User: The target is a STAS domain-containing protein from Georgenia.

Target sequence: MARAQEAGWVSVLASETATRLVLTGELDEAVIHDLRAAVDAAARRALPTEIDARNVTFMDSSSVAALTRLAARLSTRPRLIEPPELLRFLLDVTKLDEAMDVVEQDPGFVGEPLHRKPDVTPA

Starting binder sequence: SSDDVLEELFDFLLEIIERMLERFGERFAGSDEYERLAKRVNSRISSSPSSPPSEDSIDDLFSLFNALVRLVYKALRQ

Computed backbone of the complex, before any changes:
């Protein structure tokens, strides 16, 4: 993967009560694998999910589709935290705003970077 | 079918492009890259007006979409 100054980045933060995806920069084919992995991790955790995309500067159609698939896989509507104007515009055009809730003020998130496995106690 | 999937993707991309033009069309009017890409897309549609969209026409829409996202980003930074 070519990581340039404009390259995108995807992070997953986890708490006992929620999952947060942090999306930054240019989301395109260079990071689509990471984005899809983050979507899968969030869906497997099955917790309320937040998407912080305030620093996204570009999003191609594959990345939009991945977010659409995230919304379809979750049992509750994911919350999009303080999206920039570009992403708000893309939500409107794609109807993704019908599958997500926009949150205008970040409530904060206290959690750790995901270490790849859900921390689930057997019932 | 795969033709239905391509048609849905084509329409999806056109919807995004149309909304970008509605919001930022004034800024796009000065871009030779936009004008060239839009003309190429329009030419492909006119050549096969009743056919399901081809992968080539979808690739042209991807190129146009990506160019417009960059122009929208530049406009928002101003």
């Amino acid at each position: 993967m070519a990581r340039a100054q404009e390259a995108g980045w995807v992070s997953v933060l986890a708490s006992e009560t929620a999952t947060r995806l942090v999306l930054t920069g240019e989301l395109d084919e260079a990071v689509i694998h990471d984005l899809r992995a983050a979507v899968d991790a969030a869906a497997r955790r099955a917790l309320p999910t937040e998407i912080d995309a305030r620093n996204v500067t570009f999003m191609d159609s594959s990345s939009v589709a991945a977010l659409t698939r995230l919304a379809a896989r979750l049992s509750t509507r994911p919350r999009l935290i303080e999206p920039p104007e570009l992403l708000r515009f893309l939500l409107d055009v794609t109807k993704l705003d019908e599958a997500m809730d926009v949150v205008e003020q970040d409530p904060g998130f206290v959690g750790e970077p995901l270490h790849r496995k859900p921390d689930v106690t057997p019932a | 079918s795969s033709d239905d999937v391509l048609e849905e993707l084509f329409d999806f991309l056109l919807e995004i492009i149309e909304r970008m033009l509605e919001r930022f069309g004034e800024r796009f009017a000065g871009s030779d890259e936009y004008e060239r890409l839009a003309k190429r897309v329009n030419s492909r549609i006119s050549s096969s007006p009743s056919s399901p969209p081809s992968e080539d026409s979808i690739d042209d829409l991807f190129s146009l979409f990506n160019a417009l996202v960059r122009l929208v980003y530049k406009a928002l930074r101003q």

Reply: Every structure and outcome here is a computational prediction, not a measurement.

User: Is predicted binding lower or higher after the binder edits L13→I, I16→F, R19→W and F65→D?

Reply: Lower. Neither the start nor this mutant has a reliable placement on the target, so contacts cannot explain the drop. The start remains the working design.

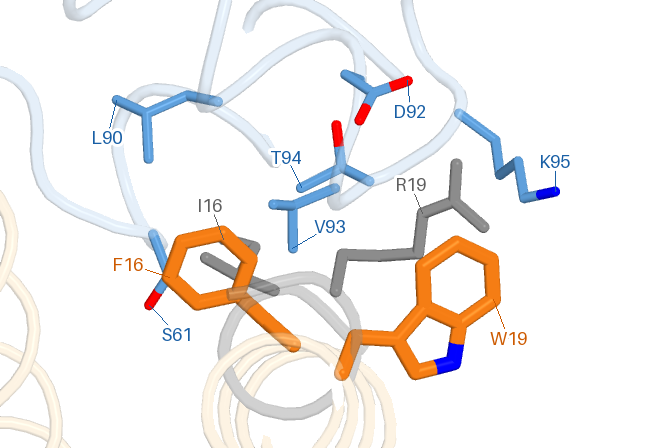
R19→W and I16→F near target L90, V93 and T94, with the old binder overlaid on the new pose; old side chains are gray, new ones orange and target residues blue. Only one of the repeated predictions is pictured each time, with dashes for its possible hydrogen bonds; only those that persist from model to model count as bonds in the text.

User: With N66→M, is modelled binding tightened or loosened?

Reply: Loosened, by the look of it. This swaps a polar amide in binder helix 3 for a nonpolar chain, but the docking stays uncertain. N66 is kept.

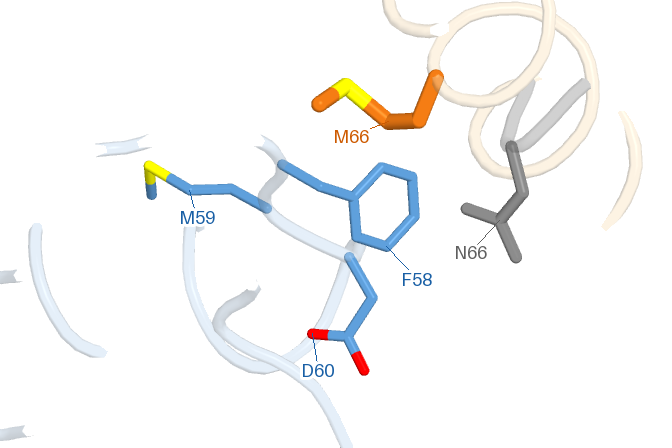
N66→M with target F58, M59 and D60.

User: Rate R19→K with N42→K as positive, negative or null for predicted affinity.

Reply: Negative, most likely. The pair keeps a positive charge in binder helix 1 and adds one in helix 2. No dependable interface emerges, and both edits are dropped.

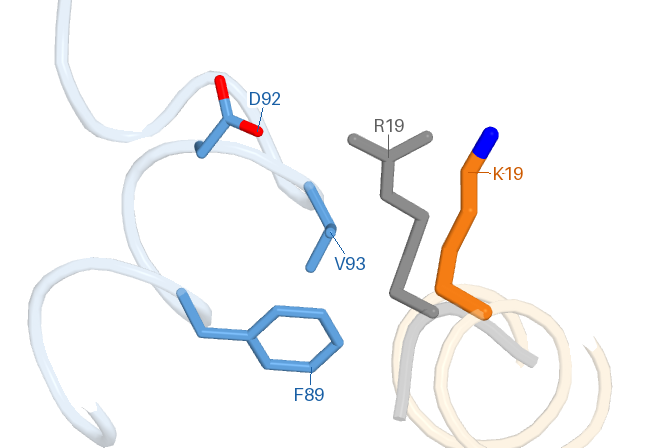
R19→K with target F89, D92 and V93.

User: Is computed binding lower or higher after R19→N?

Reply: Lower. Asparagine is shorter and uncharged, but with the placement still unresolved, the cause is unclear. R19 stays.

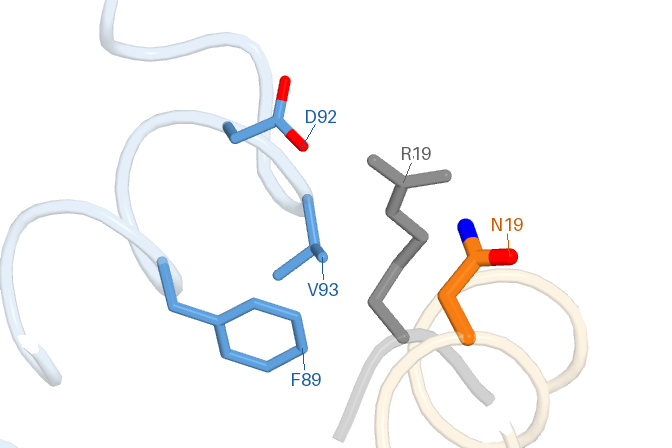
R19→N with target F89, D92 and V93.

User: Does R19→W alone tighten or loosen predicted binding?

Reply: It appears to loosen it. The bulky aromatic ring brings no trustworthy docking either, so the working design is still the start.

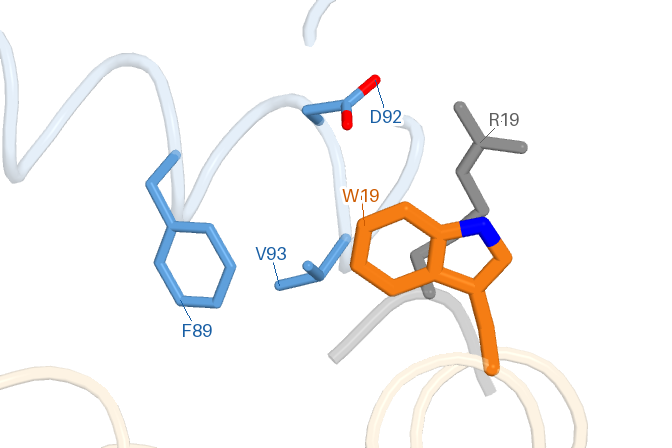
R19→W with target F89, D92 and V93, the old binder overlaid on the new pose.

User: How do S43→G and N66→D together rate for predicted affinity?

Reply: Positive, most likely. The binder now takes a defined position. Its D66 hydrogen-bonds to target S61, including the backbone, despite lying against the like-charged target D60. A carboxylate accepts hydrogen bonds well, which may outweigh that repulsion. Binder G43 makes no lasting contact, but could affect the fold, so the credit cannot be divided. This becomes the working design.

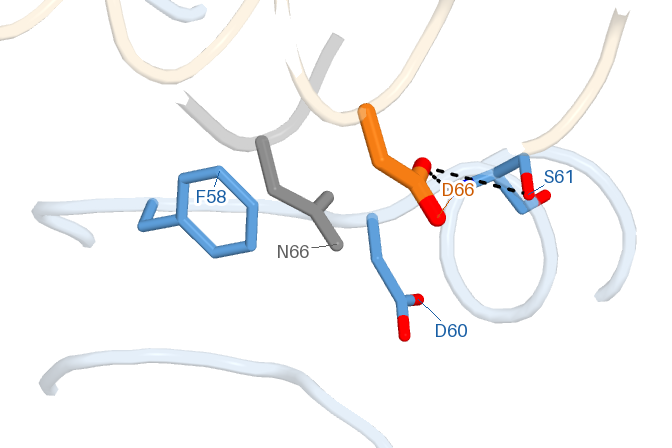
N66→D with target F58, D60 and S61.

User: Is modelled binding lower or higher after F12→L?

Reply: Much higher. Binder F12 only grazes target T94, and L12 has no persistent contact. Elsewhere, binder R23 gains contact with target V93, while binder F24 and Y73 leave target F89 and L86, respectively. These shifts hardly explain so large a gain; perhaps the smaller side chain lets helix 1 settle better. L12 is carried forward.

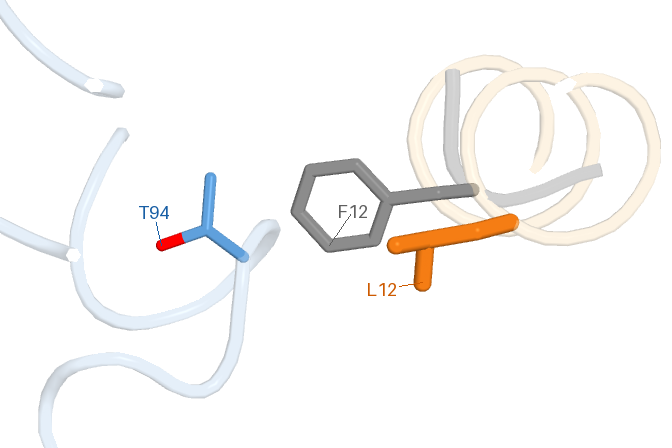
F12→L with target T94.

User: With I16→L, is predicted binding tightened or loosened?

Reply: Greatly loosened, by the look of it. Binder I16 rests against target V93 and T94, and with leucine the placement becomes unreliable. The two are equal in size, so isoleucine's branch near the backbone probably fits this patch better. I16 stays.

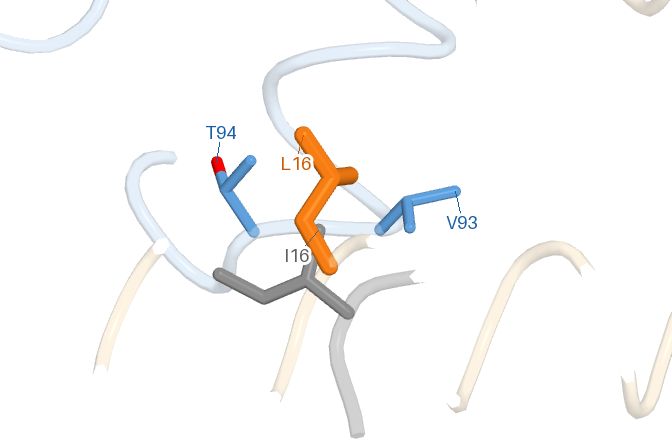
I16→L with target V93 and T94.

User: Rate V69→A for computed affinity.

Reply: Strongly negative, most likely. Binder V69 nestles among target F58, L86 and L90, and the alanine mutant has no well-defined docking. Removing two methyl groups plausibly leaves a gap in this hydrophobic cluster. V69 is retained.

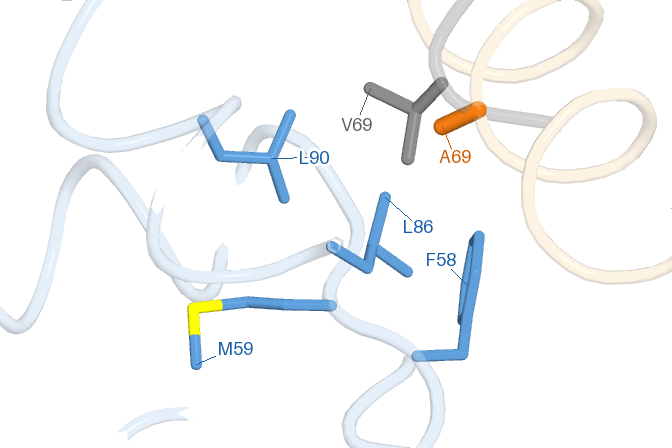
V69→A with target F58, M59, L86 and L90.

User: Is predicted binding lower or higher after R23→F, D66→N, Y73→Q and L76→I?

Reply: Lower. Binder R23 touches target F89 and V93 and forms a salt bridge with D92; phenylalanine keeps only the F89 contact. Binder N66 holds the backbone hydrogen bond to target S61 but loses the other one.

Binder Y73 leans on target T57, whereas Q73 hydrogen-bonds to target E26 and the T57 backbone and meets F58. Binder I76 touches target E85 and L86, as leucine does. The lost polar bonds may outweigh the new ones, but no edit is isolated, and none is kept.

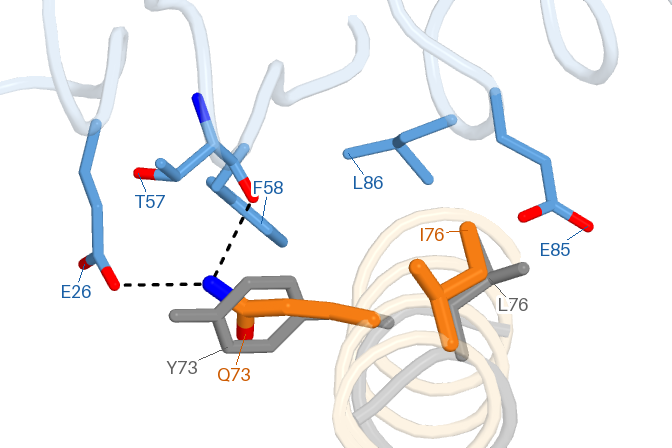
Y73→Q and L76→I with target E26, T57, F58, E85 and L86.

User: Do R19→K, N42→K, Y73→Q and L76→M tighten or loosen modelled binding?

Reply: They appear to tighten it. Binder K19 still touches target V93, giving up arginine's hydrogen bond to that backbone but also its closeness to the positive target K95. Binder Q73 hydrogen-bonds to the target T57 backbone and lies against F58. The flexible binder M76 reaches target F89 as well as E85 and L86, while binder position 42 stays off the interface.

Binder R77 also gains a salt bridge with target E6, and binder R27 meets target E85. Less repulsion and fuller packing could both help, though no single edit can be credited. All four enter the working design.

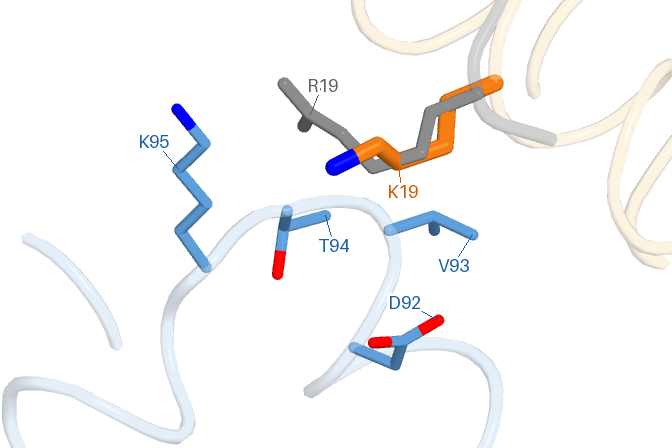
R19→K with target D92, V93, T94 and K95.

User: Rate R23→F alone for predicted affinity.

Reply: Strongly negative, most likely. The mutant no longer docks convincingly. Binder R23 seems to do two jobs, laying its long chain over target F89 and V93 while pairing its charge with D92. Phenylalanine cannot supply that charge, and R23 stays.

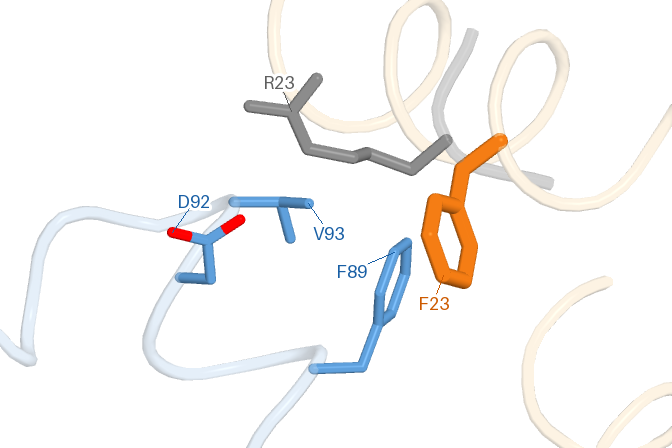
R23→F with target F89, D92 and V93.

User: Is computed binding lower or higher after F62→Q with V72→L?

Reply: Much lower. Binder F62 sits against target S61, which glutamine merely brushes. Binder L72 touches target L86 and F89 just as valine does, but binder R23, R27 and F65 lose target V93, E85 and V64, respectively, while binder F24 gains target F89. Either the lost ring or the extra bulk at 72 could be unsettling the interface. Both edits are discarded.

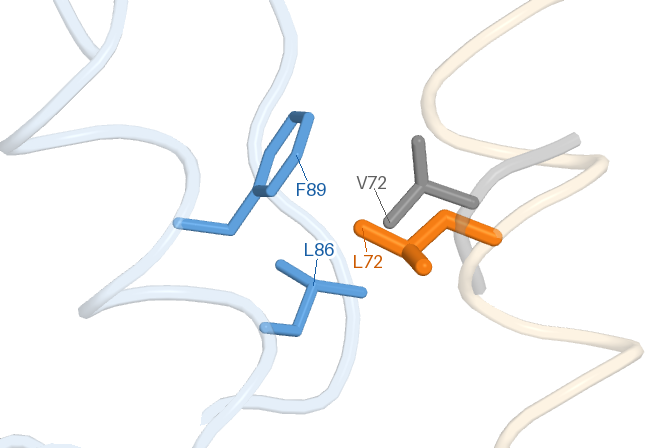
V72→L with target L86 and F89.

User: With E35→D, is predicted binding tightened or loosened?

Reply: Seemingly neither. Both acids sit in binder helix 2 without engaging the target, so shortening the chain probably matters little. The working design keeps E35.

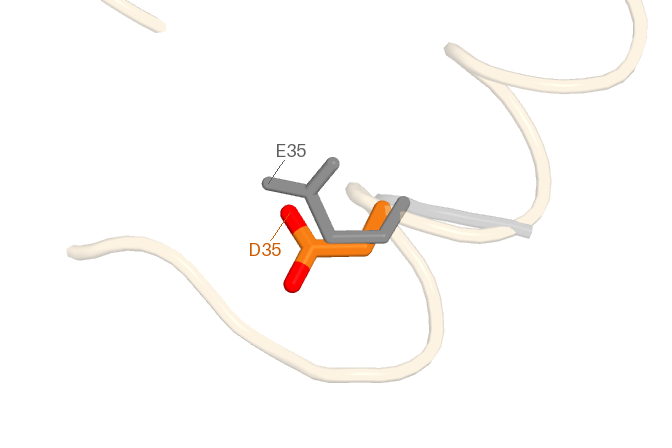
E35→D, with no target residue near enough to draw.

User: Rate R23→F with R77→N for modelled affinity.

Reply: Strongly negative, most likely. Binder F23 touches only target F89, losing V93 and the D92 salt bridge. Binder N77 loses the bridge to target E6, and binder R27 slips off target E85. Since R23→F alone is already very costly, it could account for the drop. Neither edit is kept.

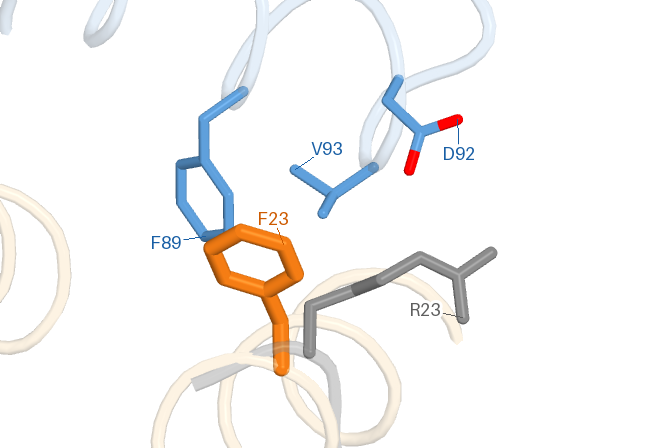
R23→F with target F89, D92 and V93.

User: Is predicted binding lower or higher after V72→L with R77→N?

Reply: Much lower. Binder L72 keeps target L86 and F89, while binder N77 trades the target E6 salt bridge for contact with target R3. Binder R23 loses target V93, binder M76 loses target F89, and binder F65 exchanges target D60 for L90. Both mutants carrying L72 disturb other contacts, suggesting crowding, though that edit never appears alone. The working design stands.

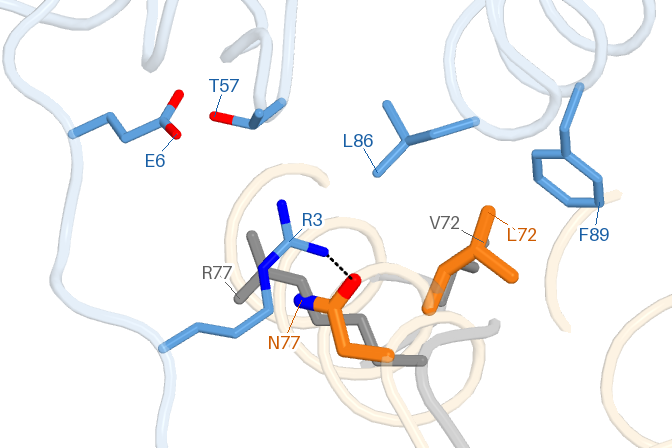
V72→L and R77→N with target R3, E6, T57, L86 and F89.

User: Do I16→L and R77→N together tighten or loosen computed binding?

Reply: They appear to loosen it greatly. Binder L16 touches target F89 and V93 instead of V93 and T94, and binder N77 has no steady partner. Binder M20 and R23 both lose target V93, and binder R27 loses target E85. This fits the earlier hint that leucine at 16 seats helix 1 poorly. Both edits are dropped.

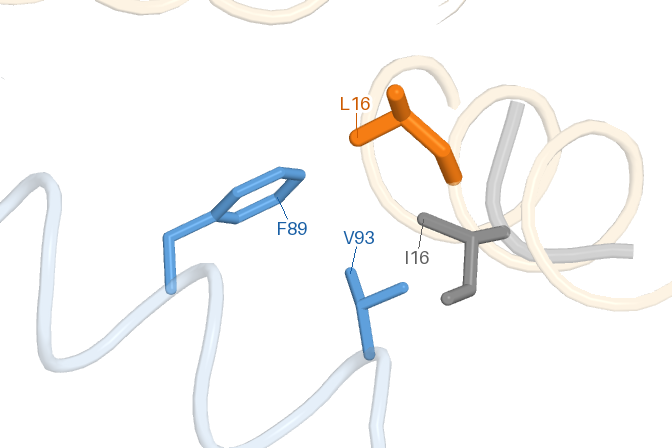
I16→L with target F89 and V93, the old binder overlaid on the new pose.

User: Rate F65→H with Q73→D for predicted affinity.

Reply: Strongly negative, most likely. Binder F65 spans target D60, S61, V64 and T94, and binder Q73 bonds to the target T57 backbone; with both replaced, the placement is uncertain. Histidine is smaller and more polar than phenylalanine, while aspartate is shorter than glutamine and brings a negative charge toward target E26. Either could be responsible, and neither is kept.

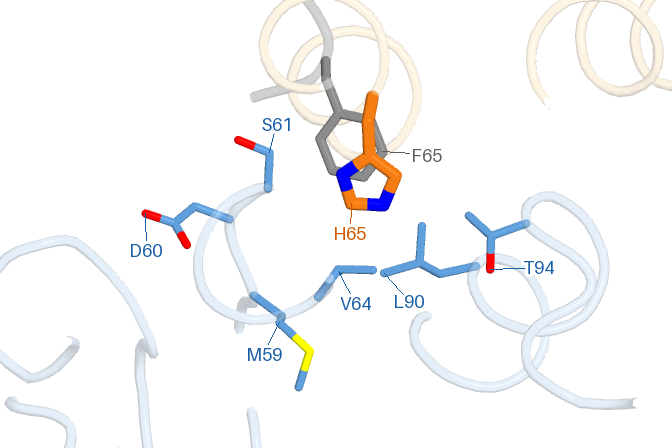
F65→H with target D60, S61, V64, L90 and T94.

User: Is modelled binding lower or higher after D3→E with R77→N?

Reply: Neither; essentially the same. Binder position 3 is away from the interface with either acid, and binder N77 gives up the salt bridge to target E6. That bridge therefore looks dispensable, which suggests the earlier drops with R77→N come mainly from the accompanying edits. The working design is unchanged.

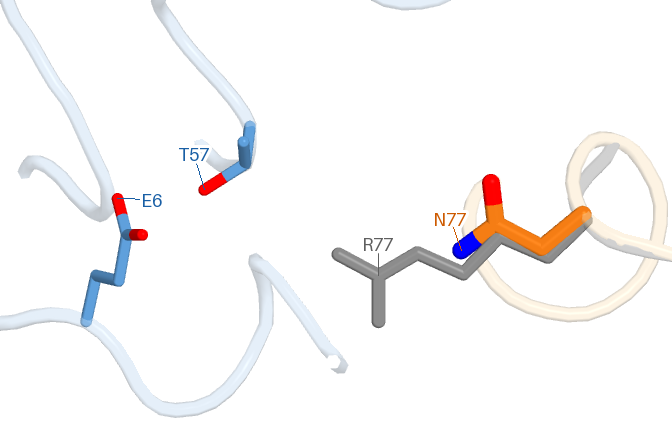
R77→N with target E6 and T57.

User: Which design comes out best overall?

Reply: The working design carrying F12→L, R19→K, N42→K, S43→G, N66→D, Y73→Q and L76→M. It is predicted to bind far better than the start, with a confidently modelled interface.

Final sequence: SSDDVLEELFDLLLEIIEKMLERFGERFAGSDEYERLAKRVKGRISSSPSSPPSEDSIDDLFSLFDALVRLVQKAMRQ

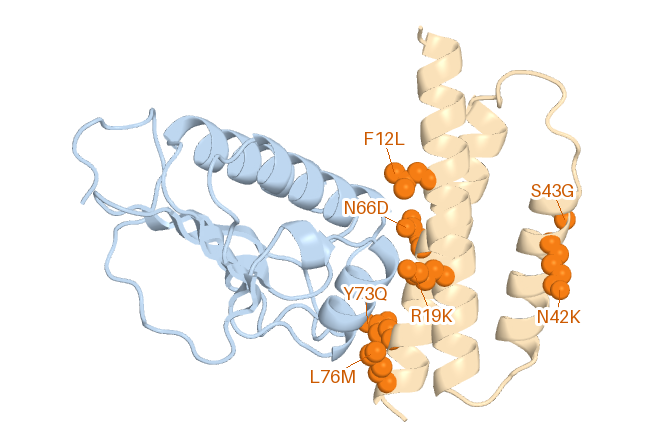
The final complex, with the target pale blue, the binder pale orange and side chains that differ from the start as orange spheres.

User: What does this target want from a binder?

Reply: The predictions favor closely fitted hydrophobic side chains on binder helices 1 and 3, covering target F58, L86, F89, L90, V93 and T94. The clearest preferences are isoleucine at binder 16, valine at 69, and arginine at 23, which combines packing with a salt bridge to target D92. Binder M20, F62, F65, V72 and M76 complete the packing, though their individual roles are less certain. Leucine is favored over phenylalanine at binder 12, despite making no lasting contact.

Around the rim, the favored design uses polar partners: binder D66 for target S61, binder Q73 for the target T57 backbone, and binder R27 and R70 for target E85 and E26. The charge at binder 77 appears optional.

The predictions argue against leucine at binder 16, alanine at 69 and phenylalanine at 23. On the evidence of combined edits only, they also discourage enlarging V72, making F62 or F65 polar, and placing an acid at 73.